The target is the Hpt domain-containing protein from Erythrobacteraceae, and the binder is a 78-residue minibinder.

Target sequence: MRMLPRSLDTALATAVGPDPALHRELRDALLESVERQVDLLRQARGDAHWYTVSARIRGLAVSFMDEDLTTVADAALLSAPGEPVVIDELTRWIEQTREEPIPG

Starting binder: SEKIRRLEEALLFIKRALYGLMWNYVEDRRLEEGLTEEEEEEAIREAEEKFRRIEERADKLYRRIEKLVREEEEEEEE

Here is the predicted structure of the unmutated complex.
Amino acid sequence: MRMLPRSLDTALATAVGPDPALHRELRDALLESVERQVDLLRQARGDAHWYTVSARIRGLAVSFMDEDLTTVADAALLSAPGEPVVIDELTRWIEQTREEPIPG
Amino acid sequence: SEKIRRLEEALLFIKRALYGLMWNYVEDRRLEEGLTEEEEEEAIREAEEKFRRIEERADKLYRRIEKLVREEEEEEEE
Repeated sequence: MRMLPRSLDTALATAVGPDPALHRELRDALLESVERQVDLLRQARGDAHWYTVSARIRGLAVSFMDEDLTTVADAALLSAPGEPVVIDELTRWIEQTREEPIPG
Repeated sequence: SEKIRRLEEALLFIKRALYGLMWNYVEDRRLEEGLTEEEEEEAIREAEEKFRRIEERADKLYRRIEKLVREEEEEEEE
């Protein structure tokens, strides 16, 4: 079975078509922002920080129409602060996004 | 037309994405330290500069759409 396409790549391909420079700029900007937020989650010292940062990741995901990231951010909002499964899923999203080639 | 519609959808996506990026940048500063009004204005200016190239691409797309709309209006006027 082929892996399903990643939600971010589908959204970007639909929105910006064959403009690889703009595609790359938007992906890199999202990636940088999410990496920052995940670092904050790893260092969160209280419940308020965990849920505030998780909500910000969700906002970014919705803005880019990234359903995969939205799903993980929703899980973070429903989890106990520090939940390792959520951190692992977010880290995987980052690694997959960083390594994804840009079409074109 | 279909071409104009697709370009308008692209512009809408870019504007939403840009809003999310800029809002998150400013909120990231607030979360770590809290901000005075002056610091908030500085964070907004920093976000504007950080994402300037994306804003410029959105502006170019907007102008392309305006040109195409004008051209269609001129073709319909004889």

Everything said here about structure or binding is a computer prediction; nothing was measured.

## Step 1: positions 21 and 54

In the starting binder, L21 packs against the target's A29 and F64, and I54 against its E25 and L26. What would you expect if L to Q at position 21 and V in place of I at position 54 were applied together and tested against the target?

Expect much weaker binding, by prediction. The model no longer places the binder with confidence, so there are no new contacts to read. A likely factor is polar glutamine replacing a greasy side chain among nonpolar neighbors, though the pair isn't separated here. The starting binder remains the best design so far.

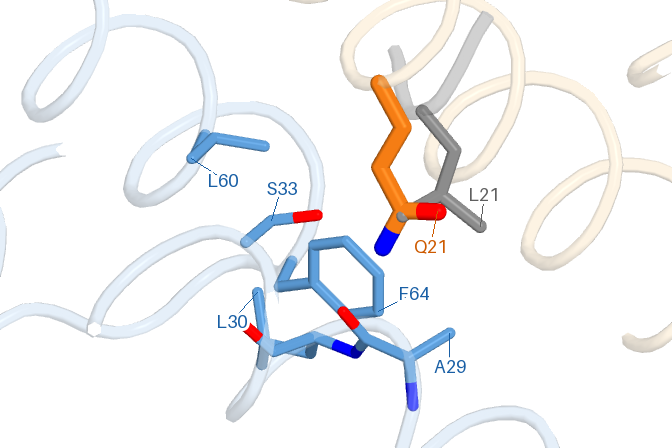
L to Q at position 21, with the old side chain gray, the new one orange and the target's A29, L30, S33, L60 and F64 blue. Each close-up shows one of several predicted models, with close polar atoms joined by dashes; the description keeps to bonds found in a majority of the models.

## Step 2: positions 24 and 51

N24 rests on the target's L60, and F51 on its A29. I'm worried that swapping N to T at position 24 and F to Y at position 51 might wreck binding. Should I be?

No, binding is predicted to improve, and both swaps are carried forward. T24 keeps L60 and adds the target's Q37, while Y51 still sits against A29. Threonine's mix of methyl and hydroxyl may suit that mixed pair of neighbors, but the gain belongs to the two swaps jointly.

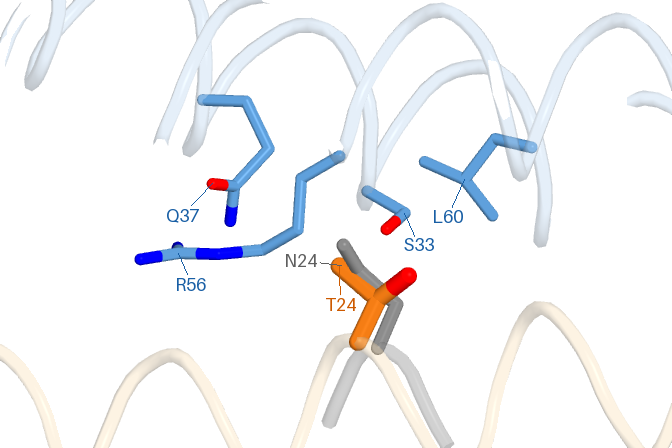
N to T at position 24, with the target's S33, Q37, R56 and L60.

## Step 3: positions 31 and 65

L31 lies against the target's H49 and R56; I65 has no steady contact with the target. Choose one label for L to Q at position 31 plus I to L at position 65: beneficial, detrimental, or neutral.

Beneficial, according to the prediction, and this pair becomes the best design so far. Q31 holds on to H49, reaches the target's T52 and forms a hydrogen bond to its R56. L65 still touches nothing steadily. The likely reason is that a polar side chain can bond with arginine where leucine cannot.

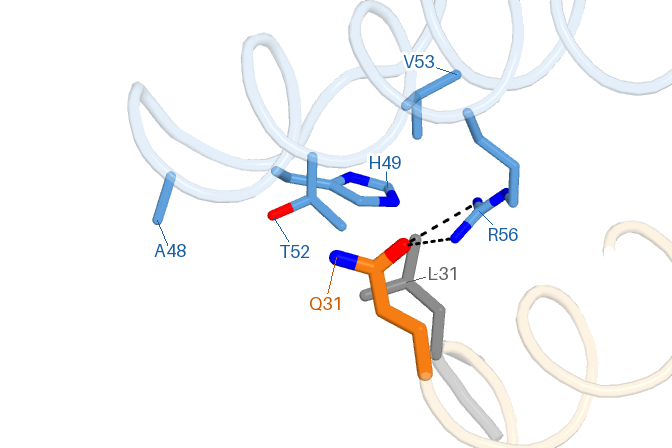
L to Q at position 31, with the target's A48, H49, T52, V53 and R56.

## Step 4: positions 21 and 50

L21 now packs against the target's A29, L60 and F64, and the binder's K50 forms a salt bridge with the target's E32. What would you expect if L to I at position 21 and K to E at position 50 were applied together?

Expect much weaker binding, in the model's view. Again the binder has no reliable placement, so its contacts can't be compared. The charge reversal probably hurts, since it sets glutamate where lysine had faced a target glutamate. How much the isoleucine adds is unclear from this step. Neither swap is kept.

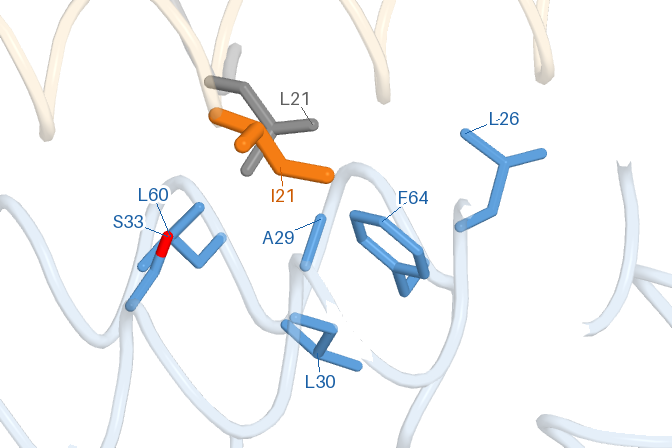
L to I at position 21, with the target's L26, A29, L30, S33, L60 and F64.

## Step 5: positions 14 and 61

I14 packs against the target's A15 and L26, and L61 against its V16 and D19. I'm worried that I to V at position 14 and L to N at position 61 might wreck binding. Should I be?

Not on this prediction, which leaves binding about unchanged. V14 keeps L26 but loses A15, and N61 only grazes V16 and D19. Valine is just slightly smaller than isoleucine and equally nonpolar, which may be why so little shifts. The best design so far stays as it was.

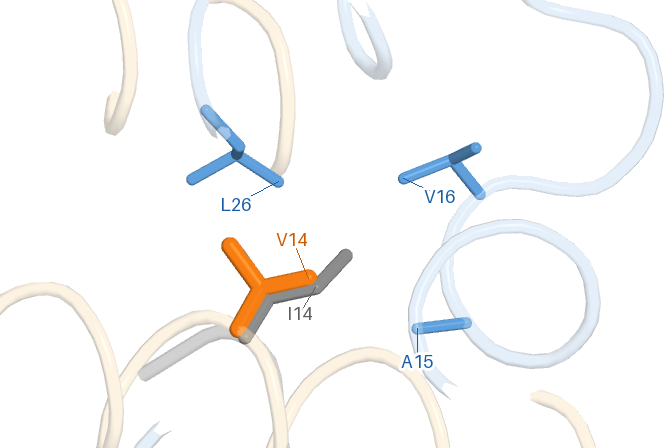
I to V at position 14, with the target's A15, V16 and L26.

## Step 6: positions 21 and 57

L21 packs against the target's A29, L60 and F64; R57 packs against its E25 and forms a salt bridge with it. Choose one label for L to I at position 21 plus R to K at position 57: beneficial, detrimental, or neutral.

Detrimental, and by a large margin in the prediction, so both swaps are dropped. Yet I21 and K57 keep every contact their predecessors had. The losses lie elsewhere: Q31 lets go of the target's H49 and T52, and the binder's E32 of its L40. The contacts at the swapped positions don't explain the result.

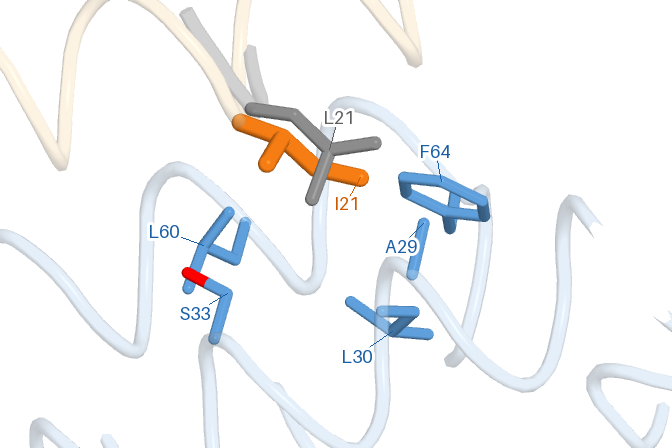
L to I at position 21, with the target's A29, L30, S33, L60 and F64.

## Step 7: positions 10 and 14

A10 sits against the target's A15, and I14 against its A15 and L26. What would you expect if A to V at position 10 and I to L at position 14 were applied together?

Expect roughly unchanged binding, says the model. V10 only grazes A15, and L14 lightly meets the target's V16, L22 and L26. All four side chains involved are nonpolar, so the character of this patch is probably preserved. The best design so far is not replaced.

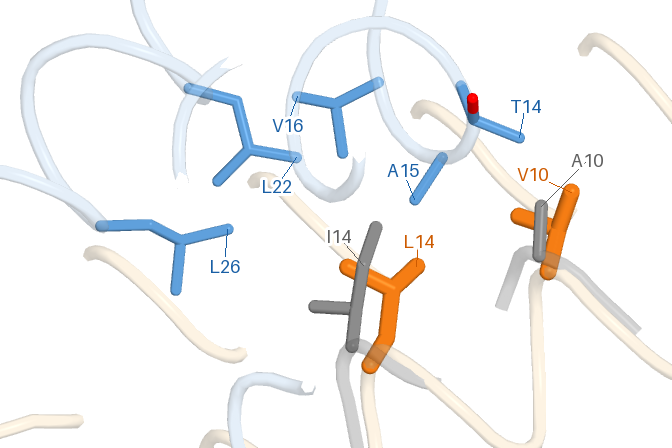
A to V at position 10 and I to L at position 14, with the target's T14, A15, V16, L22 and L26.

## Step 8: positions 13 and 20

F13 packs against the target's A11, L12, A15, F64 and M65, while G20 just brushes its L60 and S63. I'm worried that F to L at position 13 and G to N at position 20 might wreck binding. Should I be?

Yes, binding is predicted to weaken, and the pair is set aside. N20 gains a hydrogen bond to S63, but L13 makes only light contact with the target's L8, A11, S63 and M65. Leucine is smaller than phenylalanine and lacks its ring, so it probably fills this nonpolar site less well.

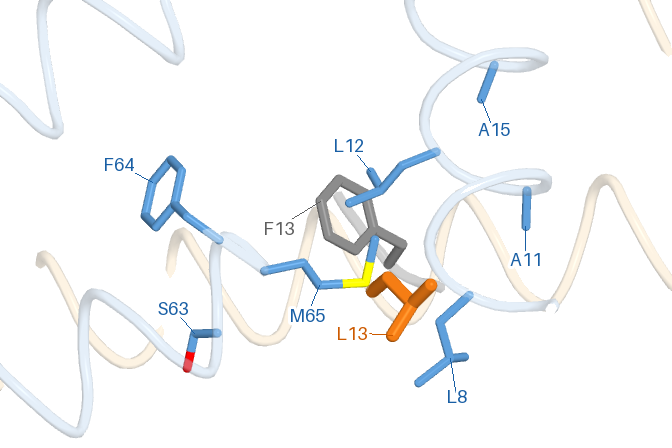
F to L at position 13, with the target's L8, A11, L12, A15, S63, F64 and M65.

## Step 9: positions 17 and 54

A17 rests on the target's F64, and I54 on its E25 and L26. Choose one label for A to G at position 17 plus I to L at position 54: beneficial, detrimental, or neutral.

Neutral, as predicted. G17 barely reaches the target's S63 and F64, and L54 keeps E25 but not L26. Leucine matches isoleucine in size and greasiness, which may soften the change. The best design so far carries on without either swap.

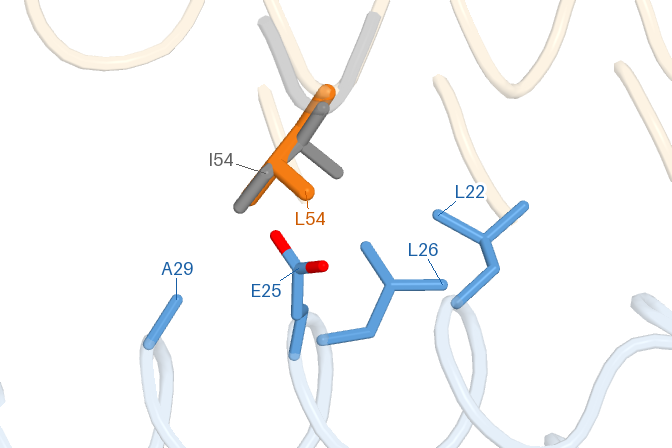
I to L at position 54, with the target's L22, E25, L26 and A29.

## Step 10: positions 17 and 57

A17 rests on the target's F64; R57 packs against its E25 and forms a salt bridge with it. What would you expect if A to S at position 17 and R to Q at position 57 were applied together?

Expect weaker binding, on the model's evidence; neither swap is kept. S17 still meets F64, but Q57 leaves E25 and settles on the target's L22. Glutamine has no charge, so the salt bridge is gone, and that is a plausible cause.

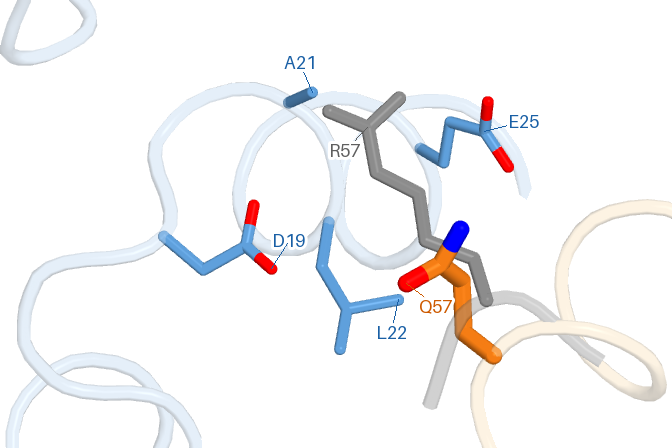
R to Q at position 57, with the target's D19, A21, L22 and E25.

## Step 11: positions 24 and 31

T24 touches the target's Q37. Q31 packs against its H49 and T52 and hydrogen-bonds to its R56. I'm worried that T to N at position 24 and Q to M at position 31 might wreck binding. Should I be?

Yes, the prediction is for weaker binding, and the best design so far stands. N24 finds a hydrogen bond to the backbone of R56 and packs on the target's L60. M31 keeps H49 and T52 and adds V53, but methionine can't replace glutamine's hydrogen bond, a likely part of the loss.

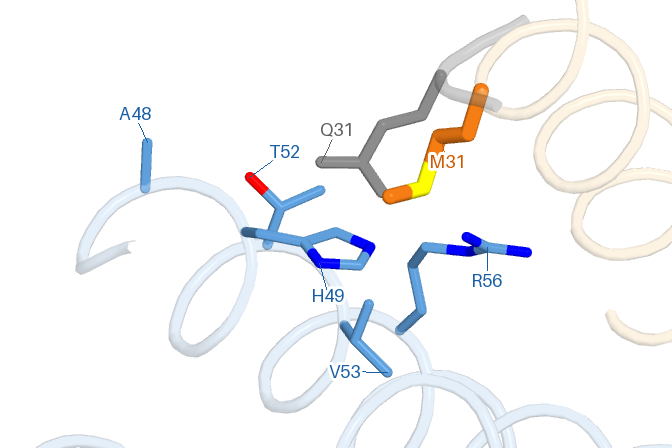
Q to M at position 31, with the target's A48, H49, T52, V53 and R56.

## Step 12: positions 17 and 54

A17 rests on the target's F64, and I54 on its E25 and L26. Choose one label for A to Y at position 17 plus I to N at position 54: beneficial, detrimental, or neutral.

Detrimental, and strongly so in the prediction. The model can't settle on a placement, leaving no dependable contacts to describe. Tyrosine is far bulkier than alanine and may not fit, but polar asparagine at position 54 could be just as much to blame. Both are discarded.

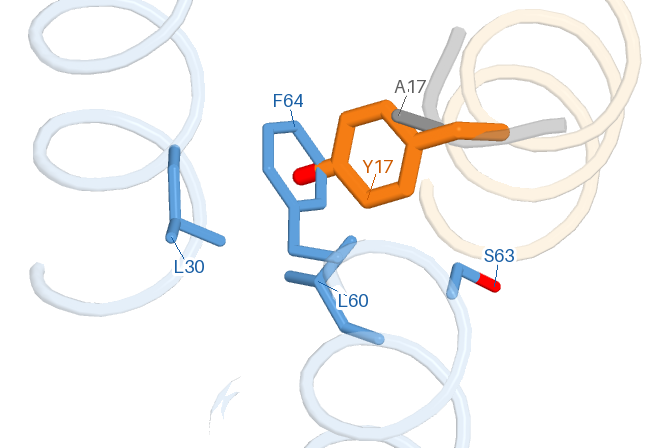
A to Y at position 17, laid onto the earlier design's pose, with the target's L30, L60, S63 and F64.

## Step 13: positions 32 and 57

The binder's E32 packs against the target's L40, forms a salt bridge with its R45 and hydrogen-bonds to its H49. R57 packs against and pairs with its E25. What would you expect if E to T at position 32 and R to K at position 57 were applied together?

Expect roughly unchanged binding, by the model's estimate. T32 only brushes the target's R36, while K57 keeps both contacts with E25, probably because lysine carries the same positive charge. Why losing E32's contacts costs so little isn't clear. The best design so far is unchanged.

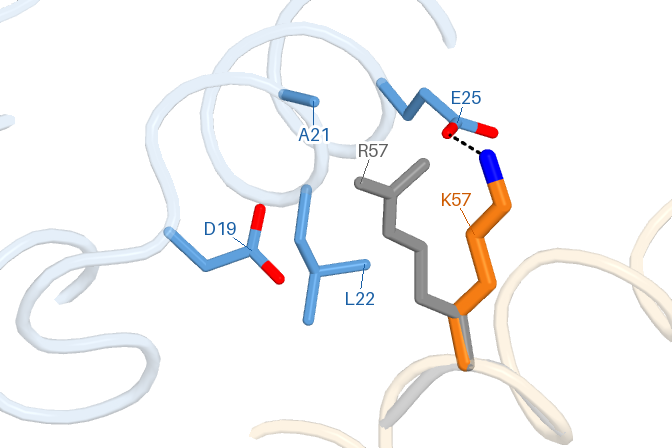
R to K at position 57, with the target's D19, A21, L22 and E25.

## Step 14: positions 16 and 31

R16 barely meets the target's S63; Q31 packs against its H49 and T52 and hydrogen-bonds to its R56. I'm worried that R to Y at position 16 and Q to K at position 31 might wreck binding. Should I be?

Yes, binding is expected to weaken, so neither swap goes forward. Y16 does pack on S63, but K31 has no steady contact left. Lysine and the target's R56 are both positively charged, so repulsion is a reasonable guess.

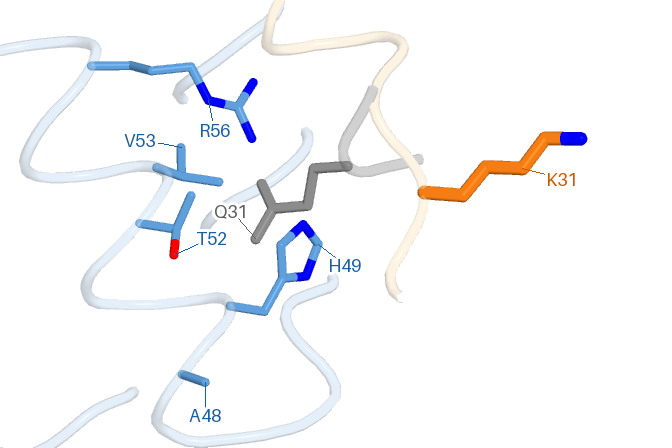
Q to K at position 31, with the target's A48, H49, T52, V53 and R56.

## Step 15: positions 28 and 32

D28 packs against the target's R36, forms a salt bridge with it and hydrogen-bonds to Q37. The binder's E32 touches the target's L40, R45 and H49, pairing with R45 by charge. Choose one label for D to Q at position 28 plus E to F at position 32: beneficial, detrimental, or neutral.

Detrimental, the prediction says, and the best design so far holds. Q28 keeps only the bond to Q37, and F32 only packs on H49. Both swaps remove a negative charge that faced a target arginine, which probably matters, though their shares can't be split.

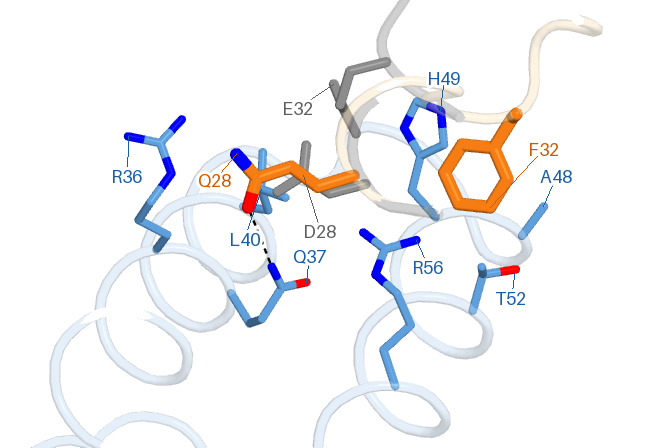
D to Q at position 28 and E to F at position 32, with the target's R36, Q37, L40, A48, H49, T52 and R56.

## Step 16: positions 10 and 62

A10 sits against the target's A15, and Y62 has no steady contact with the target. What would you expect if A to N at position 10 and Y to F at position 62 were applied together?

Expect stronger binding, if the model is right; both swaps join the best design so far. N10 keeps A15 and adds a hydrogen bond to the backbone of the target's T14. F62 still touches nothing steadily. The new bond is the likelier source of the gain, but the pair was never split.

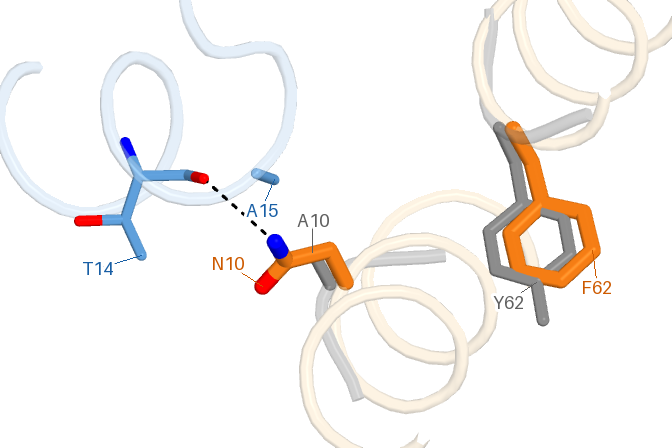
A to N at position 10 and Y to F at position 62, with the target's T14 and A15.

## Step 17: positions 10 and 51

N10 packs against the target's A15 and hydrogen-bonds to the backbone of its T14; Y51 packs against its A29. I'm worried that N to F at position 10 and Y to M at position 51 might wreck binding. Should I be?

Yes, binding is predicted to become much weaker, and both swaps are rejected. F10 keeps A15 but, with a nonpolar side chain, can't make the bond to T14. M51 has no steady contact at all. Either loss could contribute.

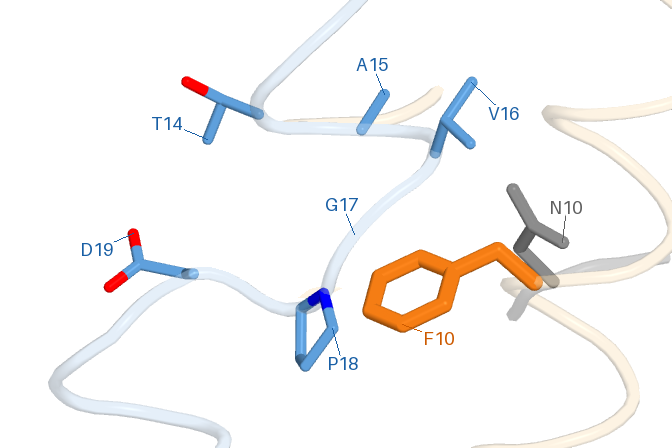
N to F at position 10, with the target's T14, A15, V16, G17, P18 and D19.

## What this target wants from a binder

The best design overall is the one from step 16. It differs from the start at positions 10, 24, 31, 51, 62 and 65, and is predicted to bind far better.

Final binder: SEKIRRLEENLLFIKRALYGLMWTYVEDRRQEEGLTEEEEEEAIREAEEKYRRIEERADKLFRRLEKLVREEEEEEEE

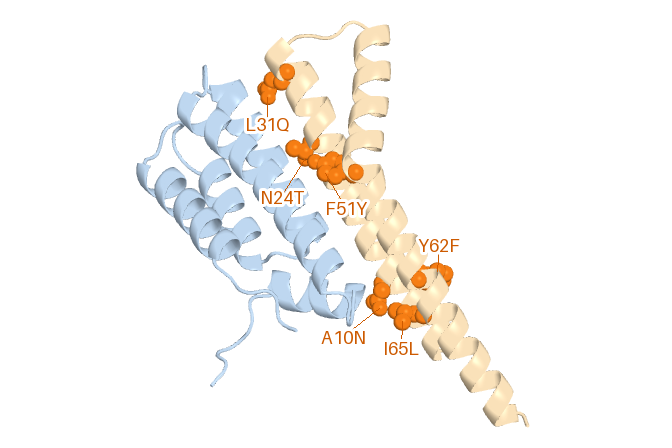
The whole final complex, target pale blue and binder pale orange, with the side chains that differ from the start as orange spheres.

The predictions favor a greasy core edged with matched charges. Leucine at position 21 looks most demanding: all three pairs that replace it fall far, two of them with isoleucine. Phenylalanine suits position 13, beside the target's A11, A15, F64 and M65. Positions 14 and 54 seem to accept similar nonpolar side chains, while position 17 is best kept small.

Around this core, polar groups need partners. Asparagine at position 10 and glutamine at 31 appear well matched to T14 and R56. Position 57 favors a positive charge near E25, and lysine at 50 faces the target's E32. Aspartate at 28 pairs with R36, whereas the binder's own E32 may be replaceable, since threonine there costs little. Threonine at 24 and tyrosine at 51 come with gains, but only in pairs.

What to avoid, then, is polarity within the greasy core, bulk at position 17, and charges that meet their own kind. Most swaps were tried two at a time, so these are leanings, not rules.